Mutating a minibinder against a UPF0033 domain-containing protein

The target is a UPF0033 domain-containing protein from Candidatus Portnoybacteria.

Target sequence: MDPEIIKLNLEGEICPYTLITAIKKSEEIEKDLRAGKKILEILVDHPPVVDNFPTEFQSRGYQVEVKKLGPAKWQVIIKK

Starting minibinder sequence: SPMSVEEIIEELEEQVEVLEKRGEPRAEKIAKLALEYVKELKENGASKEEIYEIYKKFVRLIVKFVLENN

All structures and binding effects described here are computed predictions, and none has been measured in an experiment.

The first variant, V5→P/V66→I, leaves predicted binding about the same. Binder position 5, in helix 1, makes no lasting contact with the target as either valine or proline. In helix 3, V66 rests against target I20, and the slightly larger isoleucine keeps that hydrophobic contact without finding a new partner. The starting design remains the parent.

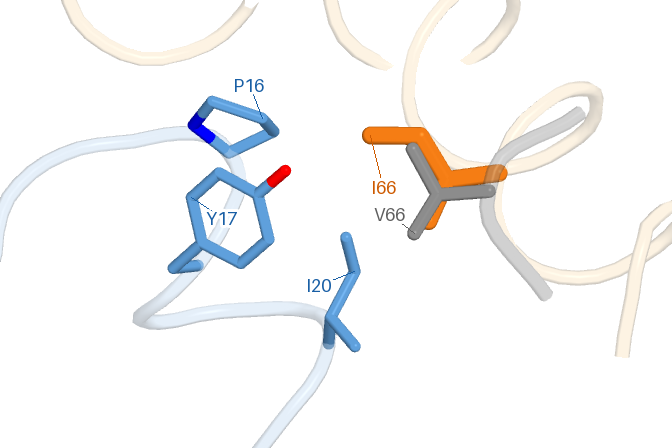
Binder mutation V66→I near target P16, Y17 and I20, with the old side chain in gray, the new one in orange and target residues in blue. These views use one predicted model apiece and draw its polar contacts as dashes; some don't hold up in repeat predictions, and the text doesn't count them.

E11→V/E14→F, in helix 1, is expected to hurt binding. In the parent, E11 hydrogen-bonds to target H46 and lies against both it and target P48, while E14 only grazes target I14 and H46. With both glutamates made hydrophobic, the binder cannot be placed reliably on the target. Losing a polar partner for the histidine is a plausible cause, but the two mutations cannot be separated.

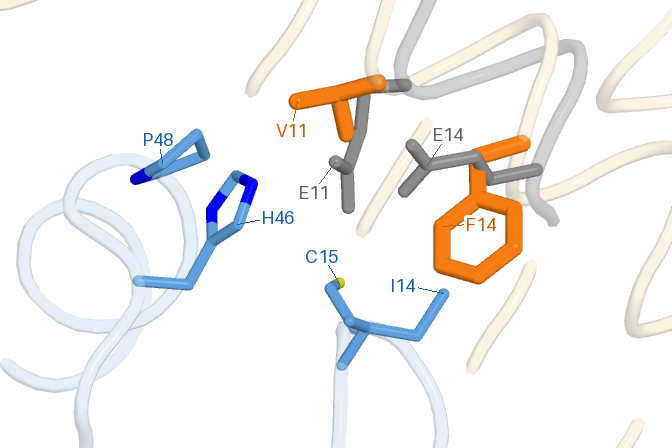
Binder mutations E11→V/E14→F with target I14, C15, H46 and P48.

With K56→H, in helix 3, the modelled interaction is essentially unchanged. The lysine hardly reaches target D51 and T55, whereas the histidine settles against target N52 and T55, and the backbone of binder M3 gains a hydrogen bond to target D51. Meanwhile, packing is lost between binder E11 and target H46 and between binder L67 and target I23. Gains and losses may cancel, and the mutation is not kept.

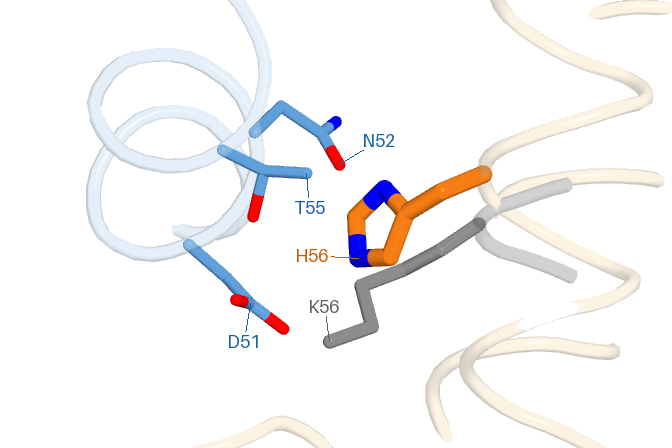
Binder mutation K56→H beside target D51, N52 and T55.

V66→I/N70→Q gives a better predicted binder and becomes the parent. Isoleucine again takes the valine's place against target I20. At the binder's C-terminus, N70 only brushes target K24, but glutamine, longer by a methylene, hydrogen-bonds to it. Since I66 also appeared in a neutral pair, this bond is a tempting explanation, although neither mutation is tested alone.

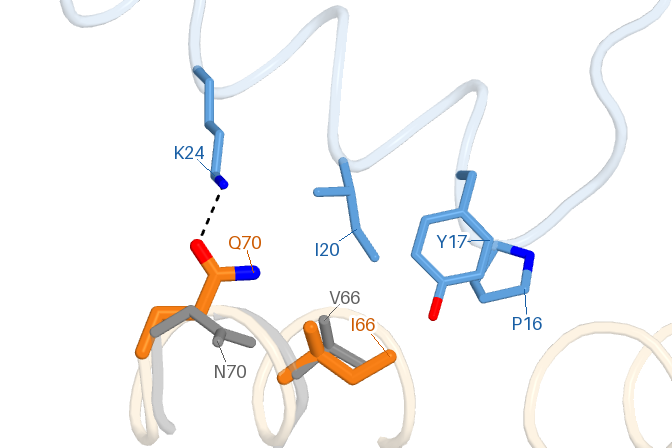
Binder mutations V66→I/N70→Q with target P16, Y17, I20 and K24.

Predicted binding is weaker for M3→A/R22→I. The parent's M3, in the N-terminal loop, leans on target P48, and its R22, in helix 1, forms a salt bridge with target E13 while lying against target Y17. Alanine lacks the methionine's reach and isoleucine lacks the arginine's charge, so either could be responsible. The variant's binding geometry is too uncertain to say more.

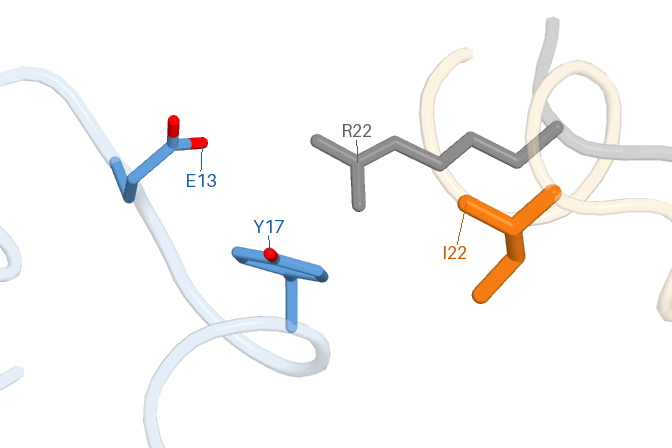
Binder mutation R22→I next to target E13 and Y17.

L19→Q, in binder helix 1, is predicted to destabilize the complex greatly. The leucine sits against the rings of target P16 and Y17, and with glutamine no dependable arrangement of the complex emerges. The two side chains are of broadly similar size, which points to polarity: an amide here would probably give up water without gaining hydrogen bonds in return.

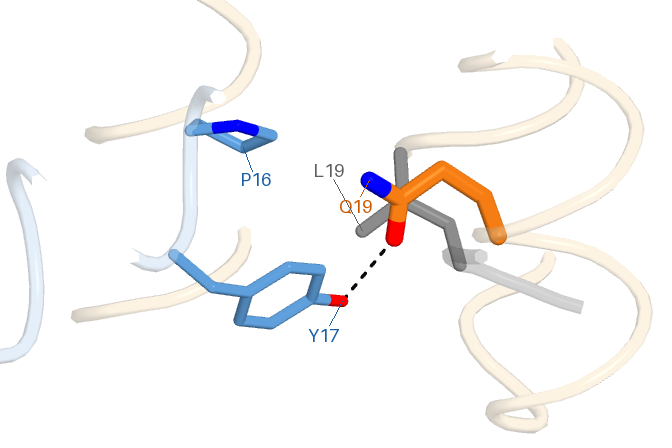
Binder mutation L19→Q with target P16 and Y17.

R22→H makes no appreciable difference to predicted binding, and the parent keeps its arginine. The histidine loses the salt bridge to target E13 but stays in contact with target Y17. This suggests that the charge pair is dispensable, as exposed salt bridges often are, at least while the tyrosine keeps a partner.

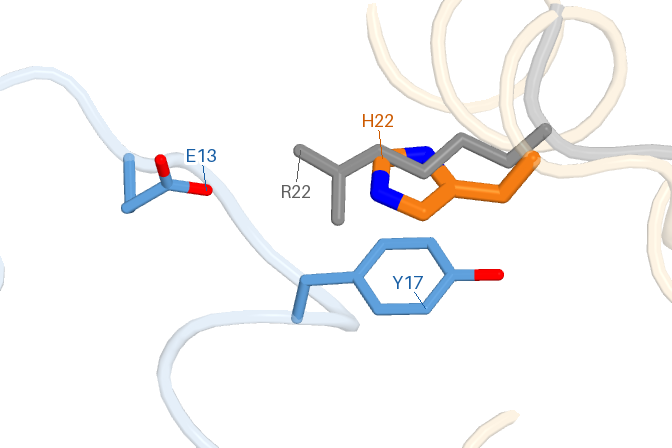
Binder mutation R22→H beside target E13 and Y17.

The modelled interaction gets much weaker with R22→Y/E24→V. In the parent, R22 engages target E13 and Y17, and E24, in the following loop, just skims that same tyrosine. The variant has no trustworthy placement from which to read new contacts. Because histidine was tolerated at binder position 22, the lost salt bridge seems an insufficient reason; the bulkier ring or the valine in the loop may be at fault.

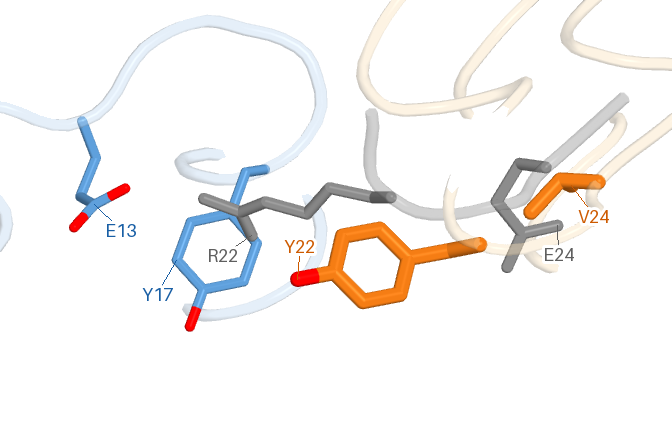
Binder mutations R22→Y/E24→V with target E13 and Y17.

R22→Y/Q70→F is a far poorer predicted binder. It removes the side chains that form the salt bridge to target E13 and the hydrogen bond to target K24, and again the complex is poorly defined. Tyrosine at binder position 22 is common to this variant and the previous one, which makes it suspect, though each has another mutation that could do harm.

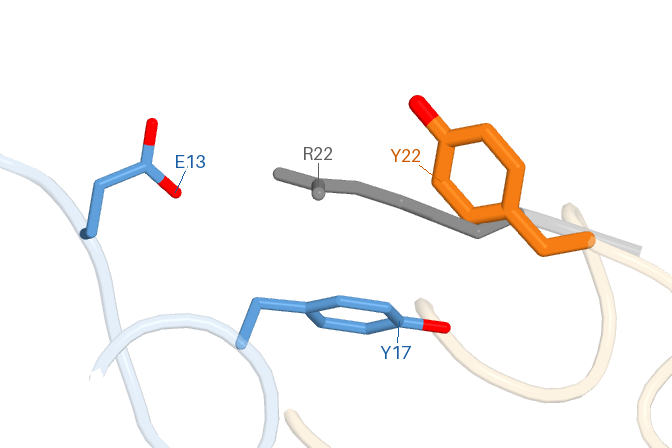
Binder mutation R22→Y near target E13 and Y17.

E11→S is predicted to stabilize the complex, and it is carried forward. The serine gives up the glutamate's contacts with target H46 and scarcely meets target P48, but binder E14, one helical turn along, now hydrogen-bonds to that histidine. Binder V59 also gains contact with target C15, while binder Y52 loses its packing against target D51. A small polar residue at position 11 may relieve crowding between the binder's acidic side chains and let E14 take over.

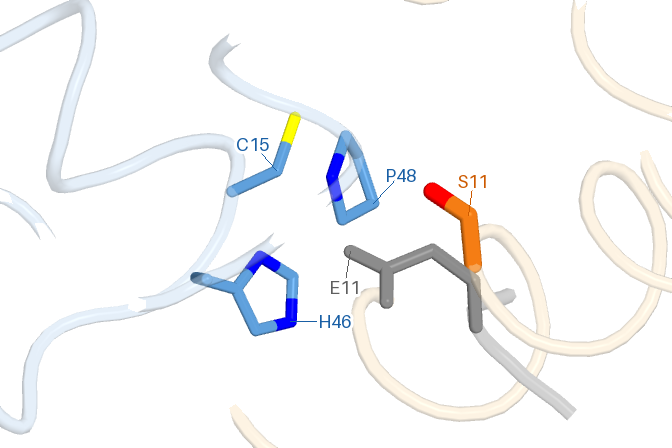
Binder mutation E11→S with target C15, H46 and P48.

With P2→N/K56→H, predicted binding is much stronger, and this variant becomes the parent. Binder P2 only grazed target D51, whereas N2 makes a backbone hydrogen bond to it; replacing proline frees a backbone NH and loosens the loop. Binder H56 lies against target N52 and T55 and hydrogen-bonds to target E56, where the lysine had only brushed the threonine. Binder M3 and Y52 also close in on target D51, the tyrosine bonding to its backbone, though binder L67 loses target I23. K56→H alone was neutral in the starting design, so the gain may come from N2, from the pair, or from histidine suiting the newer parent.

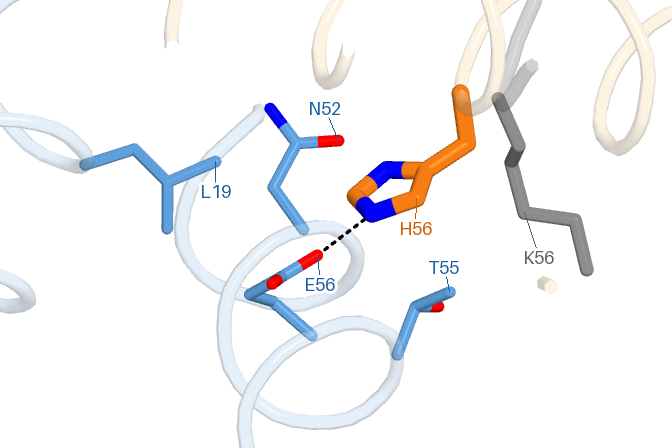
Binder mutation K56→H among target L19, N52, T55 and E56.

V18→R/E36→R weakens the modelled interaction. Binder position 36, in helix 2, has no stable target contact before or after. In helix 1, V18 nestles against target I14 and Y17, and arginine keeps both while adding a salt bridge to target E13. The contacts therefore do not explain the loss.

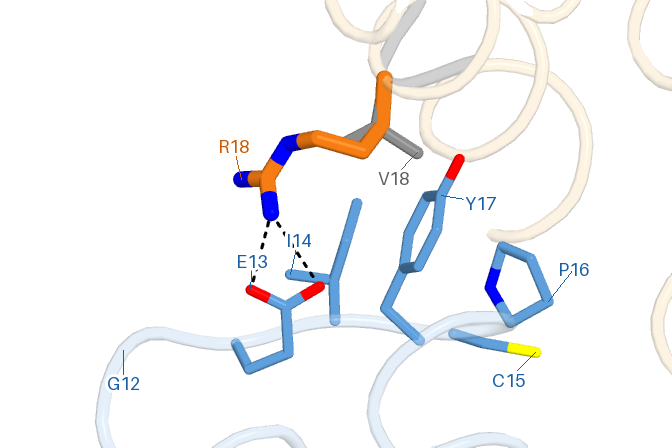
Binder mutation V18→R with target residues G12 to Y17, including E13 and I14.

V18→R/L33→E is also expected to hurt binding. The arginine makes the same contacts as before, binder Y52 gains a hydrogen bond to target N52, and position 33 in helix 2 stays out of the interface. The shared arginine is the natural suspect, perhaps because a long, charged chain suits this nonpolar patch less well than valine. Still, either helix 2 mutation could affect the binder's own fold.

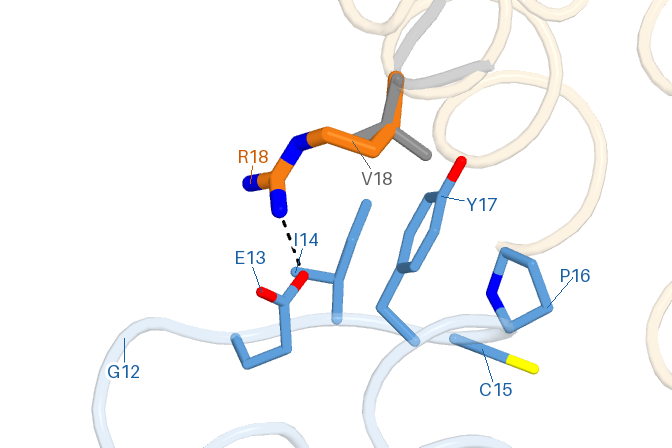
Binder mutation V18→R alongside target G12, E13, I14, C15, P16 and Y17.

Q15→A leaves predicted binding about level with the parent and is not adopted. The glutamine, in helix 1, lies across target C15 and P16, which alanine can hardly reach. That contact appears to be expendable when the rest of the interface is intact.

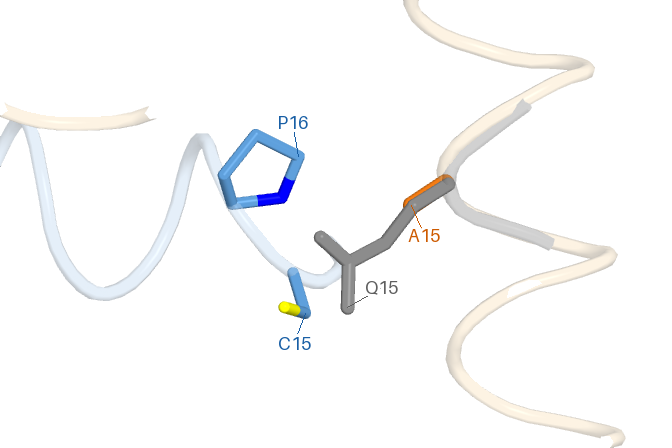
Binder mutation Q15→A with target C15 and P16.

M3→L/L67→F yields a poorer predicted binder. Leucine preserves the methionine's contacts with target P48 and D51 and adds a backbone hydrogen bond to the aspartate. In helix 3, phenylalanine keeps target I20 and K24 and extends to target I23. Binder N2 and H56 even gain hydrogen bonds, to target D51 and N52 respectively. Nothing in these contacts accounts for the result, a reminder that a busier interface need not fit better.

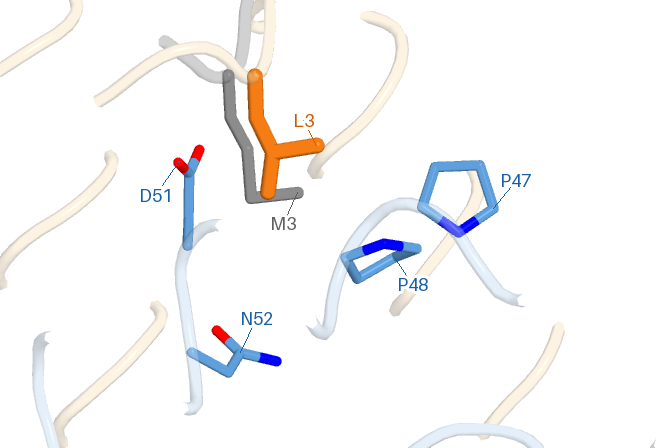
Binder mutation M3→L near target P47, P48, D51 and N52.

For Q15→A/Y52→G, predicted binding is far weaker. The parent's Y52, in helix 3, rests on target D51 and T55, hydrogen-bonding to the aspartate's backbone and to the threonine. Glycine does none of this, and A15 again makes only glancing contact with target C15 and P16. Binder H56 trades its bond with target E56 for contacts with target D51 and N52, and binder L67 loses target I20, so the disturbance extends well along the helix.

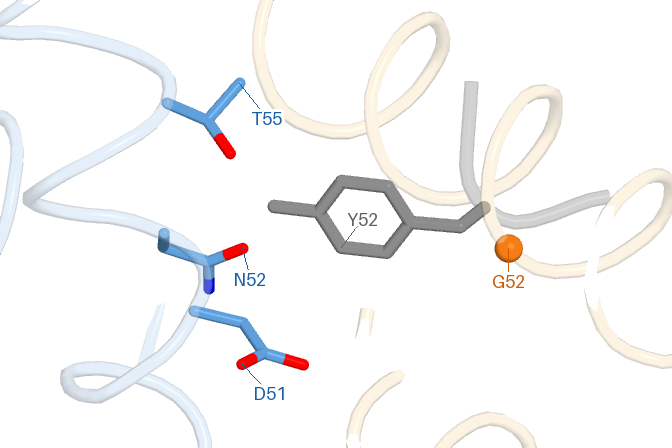
Binder mutation Y52→G with target D51, N52 and T55.

M3→E/Q70→I is predicted to destabilize the complex severely. The glutamate abandons the methionine's place on target P48 and D51 for target V50, plausibly repelled by the aspartate. Binder N2 and Y52 lose hydrogen bonds to target D51, and binder E14 loses its bond to target H46. At the other end, isoleucine cannot replace the glutamine's bond to target K24. New contacts from binder H56 to target N52 and binder L67 to target I23 do not compensate, and either mutation may contribute to the loss.

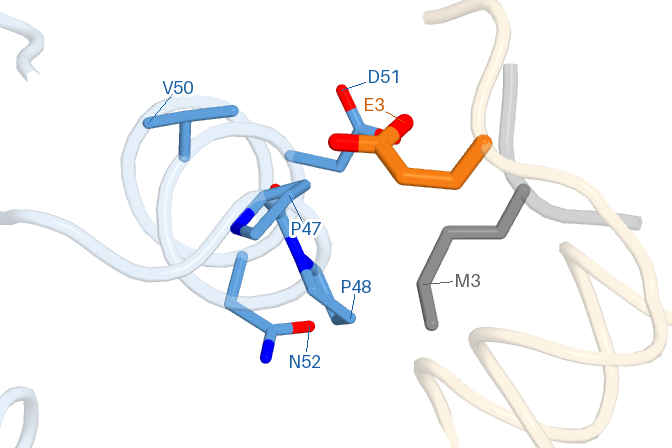
Binder mutation M3→E among target P47, P48, V50, D51 and N52.

With Y52→G alone, the modelled interaction gets weaker. The tyrosine's contacts with target D51 and T55 disappear, binder H56 again turns from target E56 toward target D51 and N52, and binder L67 leaves target I20. Glycine may also loosen the helix. The drop is smaller than with Q15→A included, which suggests that binder Q15 matters once the tyrosine is gone.

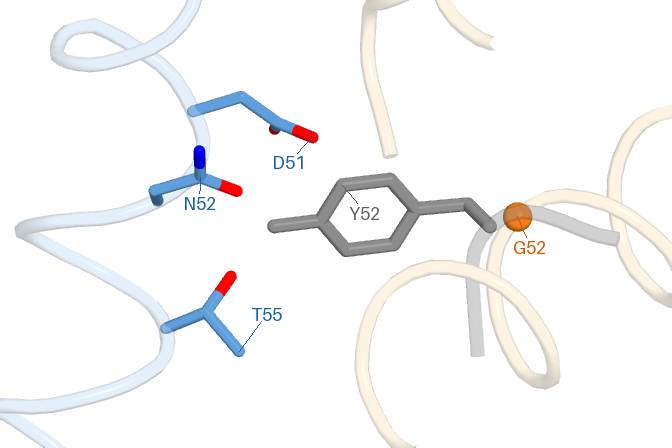
Binder mutation Y52→G beside target D51, N52 and T55.

E14→Q/I62→L is expected to hurt binding a great deal. Glutamine retains the hydrogen bond to target H46, but leucine, in helix 3, loses the isoleucine's contact with target P16. Binder L19 also comes off that proline, and binder Y52 and H56 lose packing against target T55 and N52 respectively. Altered branching may spoil the fit around the proline, although the lost charge at binder position 14 could matter too.

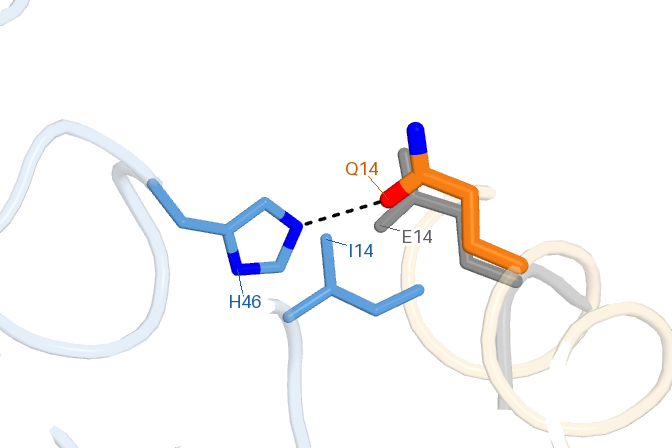
Binder mutation E14→Q with target I14 and H46.

The best design overall is the parent carrying P2→N/E11→S/K56→H/V66→I/N70→Q. It is a far better predicted binder than the starting design, and its interface is modelled with confidence.

Final minibinder sequence: SNMSVEEIIESLEEQVEVLEKRGEPRAEKIAKLALEYVKELKENGASKEEIYEIYHKFVRLIVKFILENQ

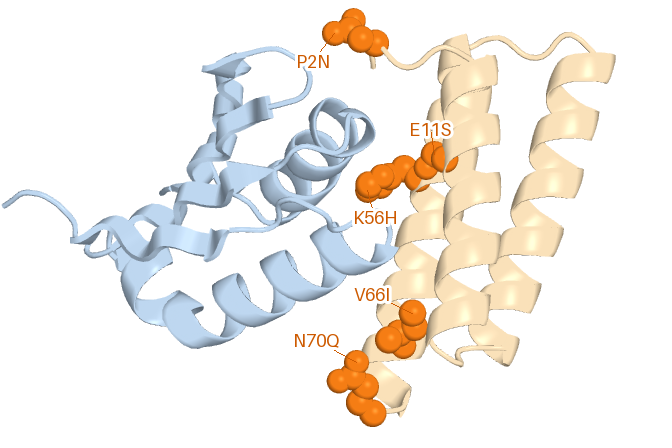
The whole final complex, with the target in pale blue, the binder in pale orange and the side chains that differ from the start as orange spheres.

Against this target, the predictions favor a closely fitted nonpolar center. Binder V18 and L19 in helix 1 cover target I14, P16 and Y17, while binder V59, I62, V63, I66 and L67 in helix 3 meet target C15, P16, L19 and I20. The evidence is most direct for leucine at binder position 19; the preference for V18 and I62 rests on paired mutations, and V59 and V63 were never varied.

Around that center, the predictions favor well-placed hydrogen bonds. The patch formed by target D51, N52, T55 and E56 is best served by tyrosine at binder position 52, with N2 and H56 together and methionine retained at position 3. Near target H46, the preferred binder arrangement is a small serine at 11 with glutamate at 14. At the C-terminus, binder Q70, introduced with I66, offers an amide that reaches target K24. Binder position 22 accepts arginine or histidine against target Y17.

The predictions argue against a polar residue at binder position 19 and against removing the ring at 52, especially if Q15 is also trimmed. Less certainly, because the mutations came in pairs, they disfavor an acid at binder position 3, arginine at 18, tyrosine at 22, and hydrophobic replacements at 11, 14 and 70. An extra salt bridge or a larger side chain is not enough to improve predicted binding; the favored designs keep the fit around target P16 and Y17 while refining the polar contacts at its edges.